Researcher: The target is coenzyme PQQ synthesis D from Actinomycetes: MTFALAPHVTVTTTPHGLVLLDGRSGRYWMVNGTGALVLRHLLDGGTPETAASDLTARFPNAAGAVKSDVDALVSALRDAGVTAR

The starting minibinder is: MSEKEFNELFSELANLLKEDVKNPSEENIEKVKEIFLKLKKNGEDPLQVLIDIYYVAKKKYGQKASEIFKRYLKIYEEFASKEGL

Co-folded model of the target and the binder:
């Protein structure tokens, strides 16, 4: 499934990452660092798998659960109600 | 930057947002940009200042504050893209 934000959510690009604003509730989320890279990748049509590959390519010395971190971010966004599902 | 100077810029930005909440207009766009520049030049984060102001304004003005916050985020995005170099 292609990742997408809900239509009432706006994305603002910042030097630190991204700000998501839910236009219906007024809630916002700051997504920084590698989370912002992942989210940008997904918004550009990527998948959790390709996002994890992109992170590994950018940070080849990083170890650990890159895919698990990507999945956790996606789950958090869905739980926050900002995805189109 | 001094605490006094920061508090003055913080208050000025908060007052502009409040004005736009009460009487939405585009008259304050350039003033908002000027405040962002002054904050940035003095080592502060204009986005964080805007976020802090919005947090208070949302409690007081609800959805109207969210609408102005969305506008100010767009102003910030444009400002930050020019300041990225």
């Amino acid at each position: 499934m292609t990742f997408a934000l809900a239509p009432h959510v706006t994305v603002t690009t910042t030097p630190h990452g991204l700000v998501l604003l839910d236009g219906r509730s007024g809630r916002y989320w700051m997504v920084n660092g590698t989370g912002a890279l992942v989210l940008r990748h997904l918004l550009d049509g990527g998948t959790p798998e390709t996002a994890a590959s992109d992170l590994t390519a950018r940070f080849p010395n990083a170890a650990g659960a890159v895919k698990s971190d990507v999945d956790a971010l996606v789950s958090a966004l869905r739980d926050a109600g900002v995805t189109a599902r | 930057m001094s605490e006094k100077e920061f508090n003055e810029l913080f208050s000025e930005l908060a007052n502009l947002l409040k004005e736009d909440v009460k009487n939405p207009s585009e008259e304050n766009i350039e003033k908002v940009k000027e405040i962002f520049l002054k904050l940035k030049k003095n080592g502060e984060d204009p986005l964080q200042v805007l976020i802090d102001i919005y947090y208070v304004a949302k409690k007081k003005y609800g959805q109207k504050a969210s609408e102005i916050f969305k506008r100010y985020l767009k102003i910030y995005e444009e400002f930050a893209s020019k300041e990225g170099l």

Modeller: All structures and binding outcomes here are computational estimates, and none has been measured.

Researcher: Binder Tyr55, on helix 3, has no lasting target contact. Does Y55E make this a better binder?

Modeller: Yes, a far better one by prediction, so it becomes the baseline. Glu55 hydrogen-bonds to target Tyr28 and lies against it, its carboxylate probably suiting the tyrosine hydroxyl. Binder Phe69 also reaches that tyrosine, and binder Glu77 adds hydrogen bonding and packing with target Thr13.

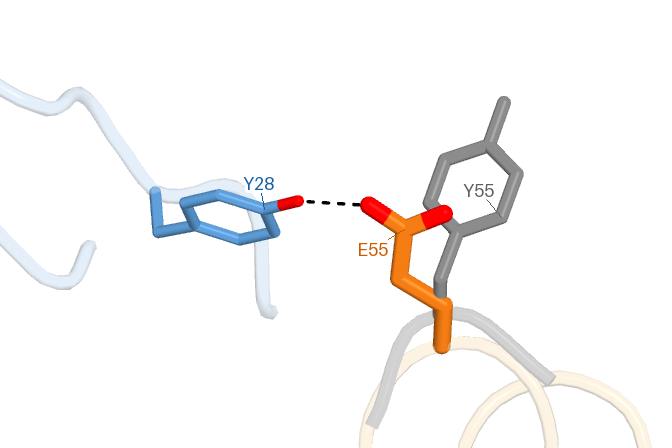
Y55E beside target Tyr28, with the old side chain gray, the new one orange and target residues blue. Only one of the repeated predictions is pictured each time, with dashes for its possible hydrogen bonds; the description keeps to bonds found in a majority of the models.

Researcher: Binder Tyr54 hydrogen-bonds to the target's Gly26 backbone and rests on its Tyr28. Can you tell me whether Y54I damages the interface?

Modeller: Yes, predicted binding suffers badly. No reliable binding arrangement emerges, perhaps because isoleucine has neither a flat ring nor a polar group to reach that backbone.

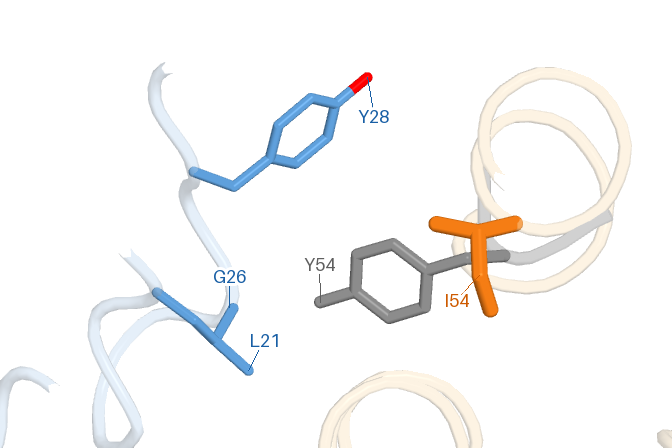
Y54I with target Leu21, Gly26 and Tyr28.

Researcher: On helix 4, binder Gln63 hydrogen-bonds to the target's Gly23 backbone, and binder Leu73 contacts target Thr12 and Leu21. Classify Q63K with L73K as affinity-enhancing, affinity-reducing or neutral.

Modeller: Neutral, as computed, so the baseline stays. Neither lysine keeps a stable contact and the binder sits differently, so Leu73 may still matter in the original arrangement.

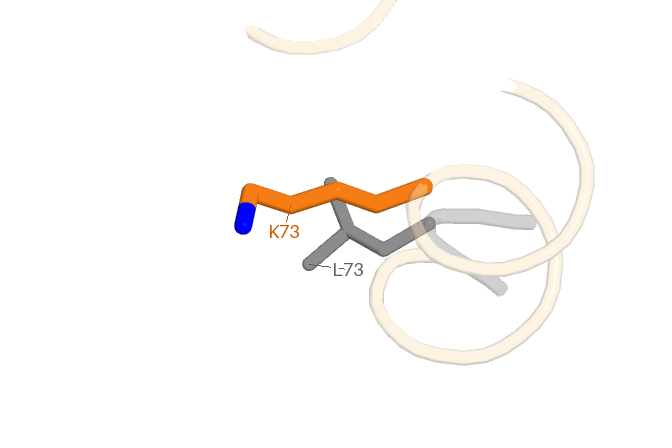
L73K, with the old binder overlaid on the variant's pose.

Researcher: Binder Glu55 engages target Tyr28, while binder Glu77 touches target Thr12 and hydrogen-bonds to Thr13. Does E55V with E77Y improve the binder?

Modeller: No, it is predicted to be worse. The binder shifts, with Val55 against target Thr14 and Pro15 and Tyr77 lacking a steady partner. Lost hydrogen bonds may be responsible, but neither substitution can be blamed alone.

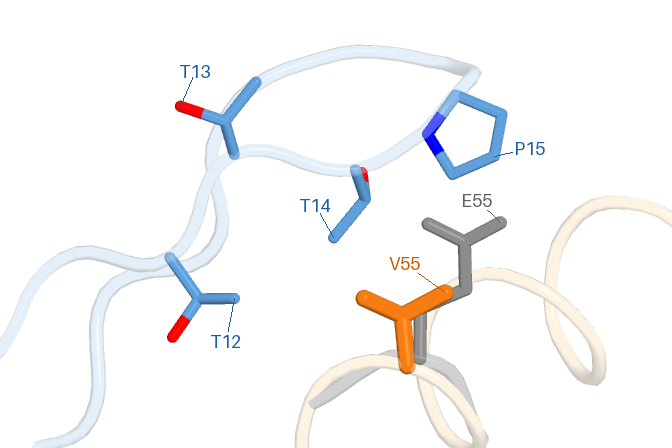
E55V near target Thr12 through Pro15, with the old binder overlaid on the variant's pose.

Researcher: Binder Leu47, on helix 3, leans on target Thr14, and Glu55 still bonds to target Tyr28. Does L47Y with E55K harm the interface?

Modeller: Yes, binding is expected to suffer greatly, and the binder cannot be placed with confidence. The ring may crowd its site, and lysine cannot accept a hydrogen bond as glutamate can, but their effects are not separated.

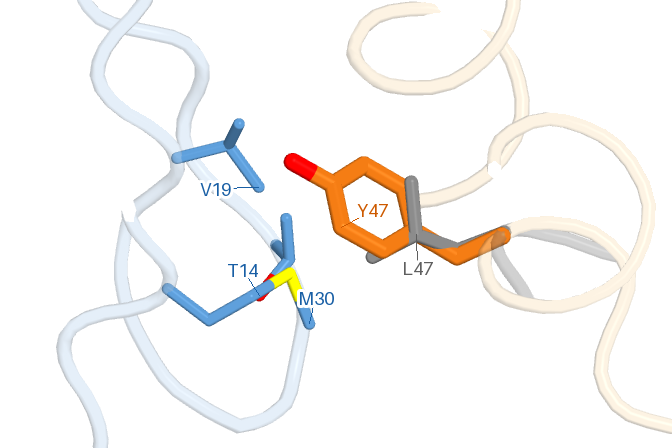
L47Y overlaid on the baseline pose, with target Thr14, Val19 and Met30.

Researcher: Binder Glu77 hydrogen-bonds to both backbone and side chain of target Thr13. How would you classify E77L?

Modeller: Strongly affinity-reducing in the prediction, with no convincing complex. Leucine's side chain cannot form those bonds, which probably anchor helix 4 to this target strand.

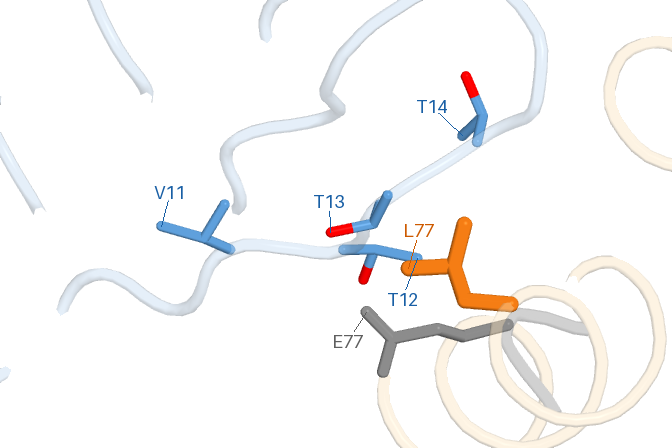
E77L overlaid on the baseline pose, with target Val11 through Thr14.

Researcher: Binder Lys70, on helix 4, lies against target Thr10 and Leu21. Does K70M make a better binder?

Modeller: No, a worse one as modelled. Methionine keeps both partners, while binder Phe69 loses target Tyr28 and binder Leu85 gains target Pro15. These contacts do not clearly explain the decline.

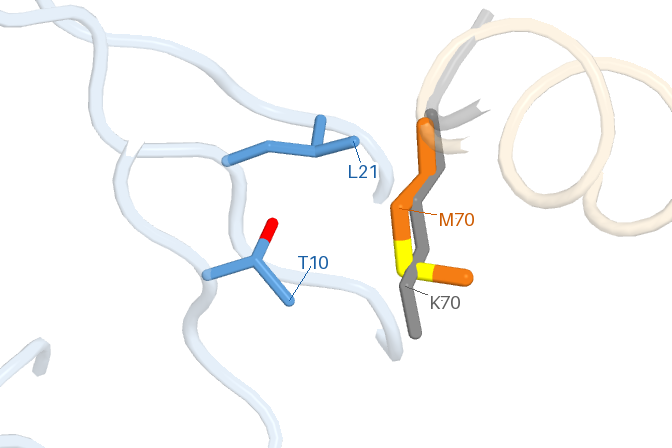
K70M with target Thr10 and Leu21.

Researcher: Back at binder Tyr54, which meets target Gly26 and Tyr28, does Y54H damage the interface?

Modeller: Yes, computed binding falls sharply, leaving no dependable placement. The shorter histidine may reach the target backbone less easily in this baseline.

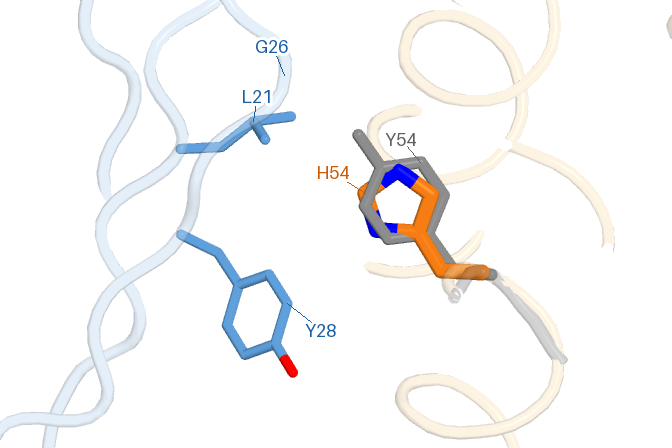
Y54H overlaid on the baseline pose, with target Leu21, Gly26 and Tyr28.

Researcher: Binder Glu3, on helix 1, has no persistent target contact. How does E3K classify?

Modeller: As affinity-enhancing by prediction, and it joins Y55E in the baseline. Lys3 has no regular partner either, though binder Leu85 now meets target Pro15. The charge reversal may act indirectly, but the contacts leave the cause unclear.

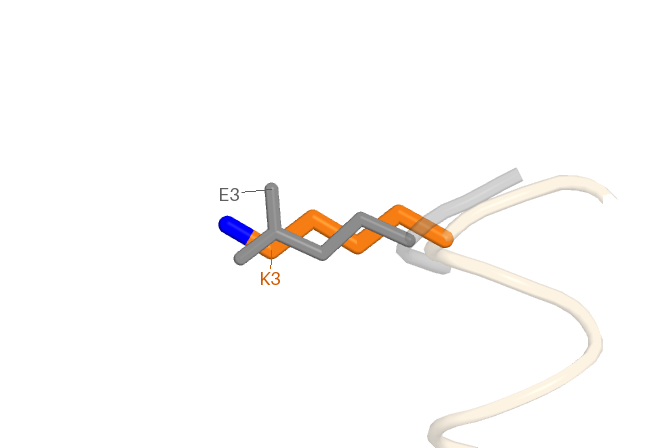
E3K on the binder's first helix.

Researcher: Binder Leu47 sits against target Thr14. Does L47R improve the binder?

Modeller: No, it is predicted to be far worse, with no credible docking. A long, charged side chain probably fits poorly where leucine offers compact nonpolar contact.

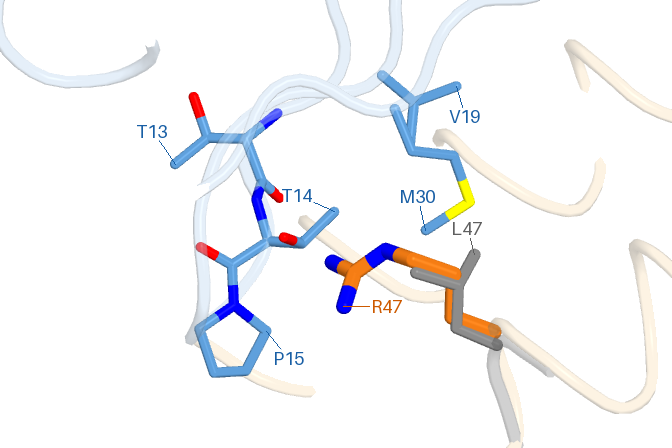
L47R overlaid on the baseline pose, near target Thr14, Val19 and Met30.

Researcher: On helix 4, binder Ser66 only grazes target Leu21 and Gly26, and binder Ser81 has no stable contact. Does S66I with S81K hurt the interface?

Modeller: No, predicted binding benefits, and both enter the baseline. Ile66 settles against target Gly23 and Gly26, while Lys81 stays unengaged. Binder Tyr54 gains packing with target Gly26, and binder Phe69 loses target Tyr28. Isoleucine plausibly covers backbone that the glycines leave exposed, though its contribution is not isolated.

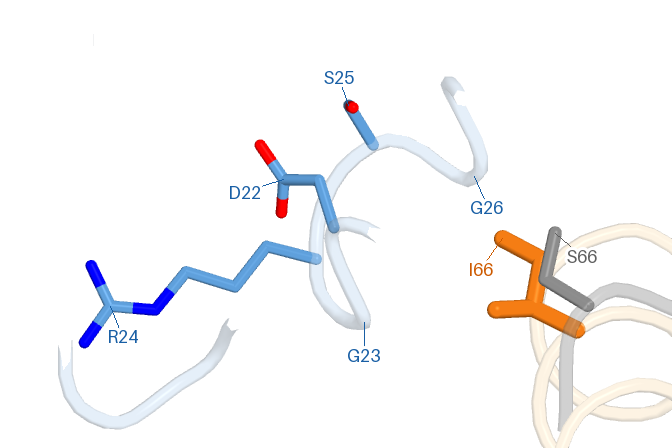
S66I with target Asp22 through Gly26.

Researcher: Binder Leu47 touches target Thr14, and binder Phe69, on helix 4, touches target Leu21. Classify L47I with F69Y.

Modeller: Strongly affinity-reducing, as modelled. Tyr69 keeps its partner, but Ile47 merely brushes target Thr14 and His16. Binder Lys58 loses its bond to target Ser25, and binder Ala80 leaves target Pro15. Either the altered branching or the added hydroxyl could disturb the fit.

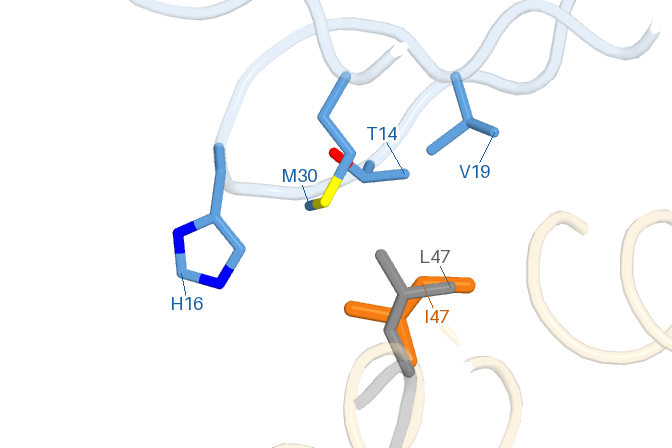
L47I with target Thr14, His16, Val19 and Met30.

Researcher: Binder Lys58, on helix 3, hydrogen-bonds to the target's Ser25 backbone and touches its Gly26. Does K58Q make a better binder?

Modeller: No, the prediction is about the same, so lysine stays. Glutamine gives up the packing but retains the backbone bond, suggesting that a neutral donor can serve here.

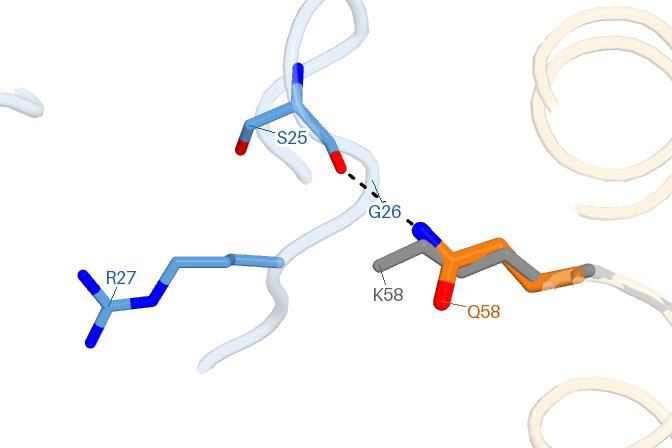
K58Q with target Ser25, Gly26 and Arg27.

Researcher: Binder Ile66 covers target Gly23 and Gly26. Would I66F damage the interface?

Modeller: Yes, modelled binding suffers severely. Phe66 adds target Leu21 and Asp22 to those contacts, but binder Lys58 and Gln63 lose their hold on the target loop. The rigid ring may gain its packing at the expense of neighbouring hydrogen bonds.

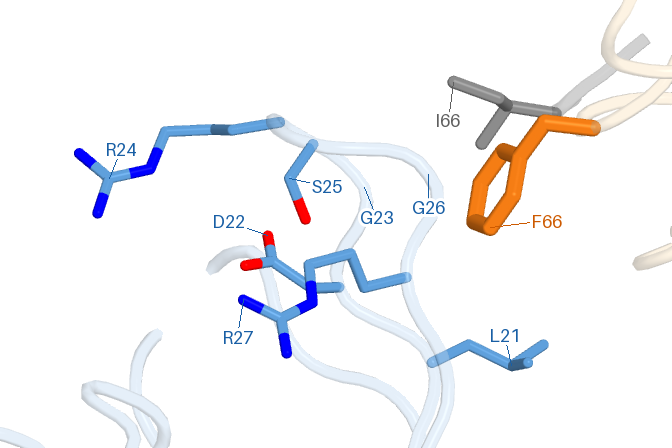
I66F with target Leu21 through Arg27.

Researcher: Binder Glu77 lies against target Thr12 and Thr13, hydrogen-bonding to the latter. Where does E77T fall?

Modeller: It is predicted to reduce affinity. Thr77 keeps only the bond to the target's Thr13 backbone, and binder Leu73 loses target Leu21. Threonine seems too short to reproduce glutamate's full grip.

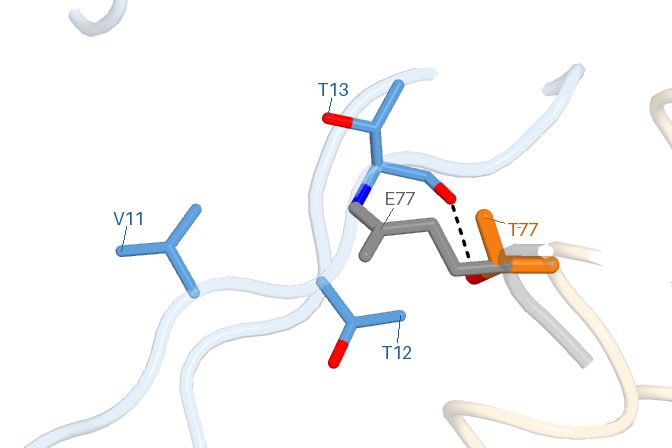
E77T with target Val11, Thr12 and Thr13.

Researcher: Binder Ile66 contacts target Gly23 and Gly26, and binder Lys70 contacts target Thr10 and Leu21. Does I66Y with K70G improve the binder?

Modeller: No, computed binding is much the same, and the baseline stands. Tyr66 lies along target Arg24 through Gly26 and bonds to the Ser25 backbone, while Gly70 scarcely reaches target Leu21. Binder Lys58 loses its contacts, but binder Phe69 regains target Tyr28 and binder Lys74 bonds to the target's Val11 backbone. Gains and losses may cancel.

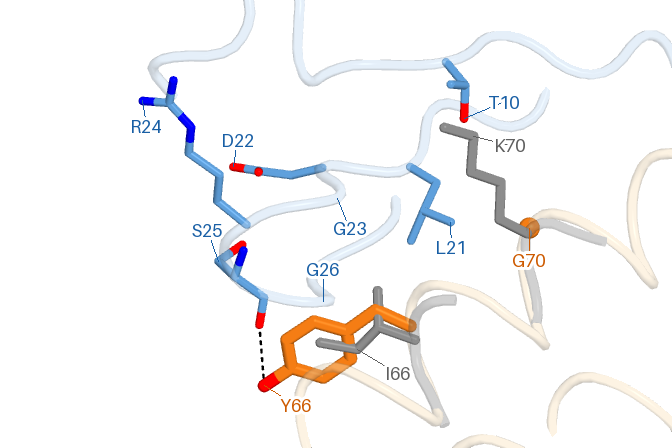
I66Y and K70G with target Thr10 and Leu21 through Gly26.

Researcher: Binder Tyr54 now rests on both target Gly26 and Tyr28, keeping its backbone bond. Does Y54H damage this baseline's interface?

Modeller: No, binding is expected to hold, though tyrosine is kept. His54 preserves those contacts, while binder Lys58 loses target Ser25 and Gly26. Unlike the baseline in which histidine fares badly, this one carries E3K, S66I and S81K, which may supply enough support to tolerate it.

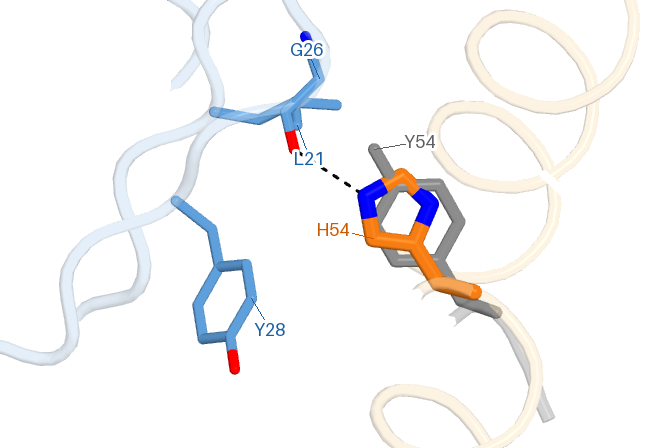
Y54H with target Leu21, Gly26 and Tyr28.

Researcher: Binder Gln63 bonds to the target's Gly23 backbone. Classify Q63K alone.

Modeller: Neutral by prediction, and it is not carried forward. Lys63 loses the bond and only skims target Arg24, suggesting that this bond is dispensable here.

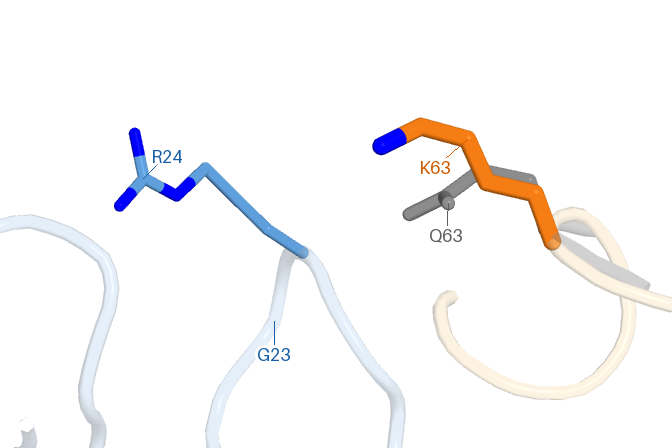
Q63K with target Gly23 and Arg24.

Researcher: Which design is best overall?

Modeller: The one carrying E3K, Y55E, S66I and S81K, with a confidently modelled interface and far better predicted binding than the start: MSKKEFNELFSELANLLKEDVKNPSEENIEKVKEIFLKLKKNGEDPLQVLIDIYEVAKKKYGQKAIEIFKRYLKIYEEFAKKEGL

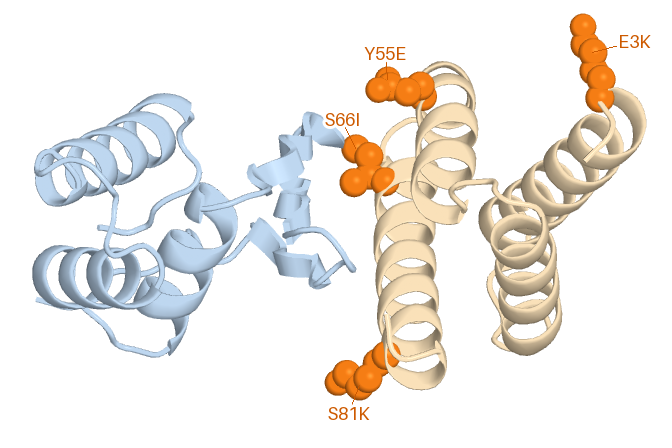
The final complex, with the target pale blue, the binder pale orange and side chains that differ from the start as orange spheres.

Researcher: What does this target want from a binder?

Modeller: The predictions favor helices 3 and 4 combining hydrogen bonds with closely fitted packing. They favor glutamate at binder position 55 for target Tyr28, and at 77 for target Thr13. Binder position 54 suits a ring that can bond to the target's Gly26 backbone, with tyrosine more dependable than histidine. At binder position 58, lysine or glutamine supplies a donor.

For packing, they favor binder Leu47 against target Thr14, binder Ile66 (seen only alongside Lys81) over the target's glycines, and binder Lys70 against target Thr10 and Leu21. Binder Ile51, Phe69, Leu73, Tyr76, Ala80 and Leu85 complete the surface, and away from it lysine is preferred to glutamate at position 3.

The binder substitutions to avoid are arginine at 47, isoleucine at 54, phenylalanine at 66, methionine at 70, and leucine or threonine at 77. Added bulk appears to be a poor trade when it costs hydrogen bonds to the target without replacing them.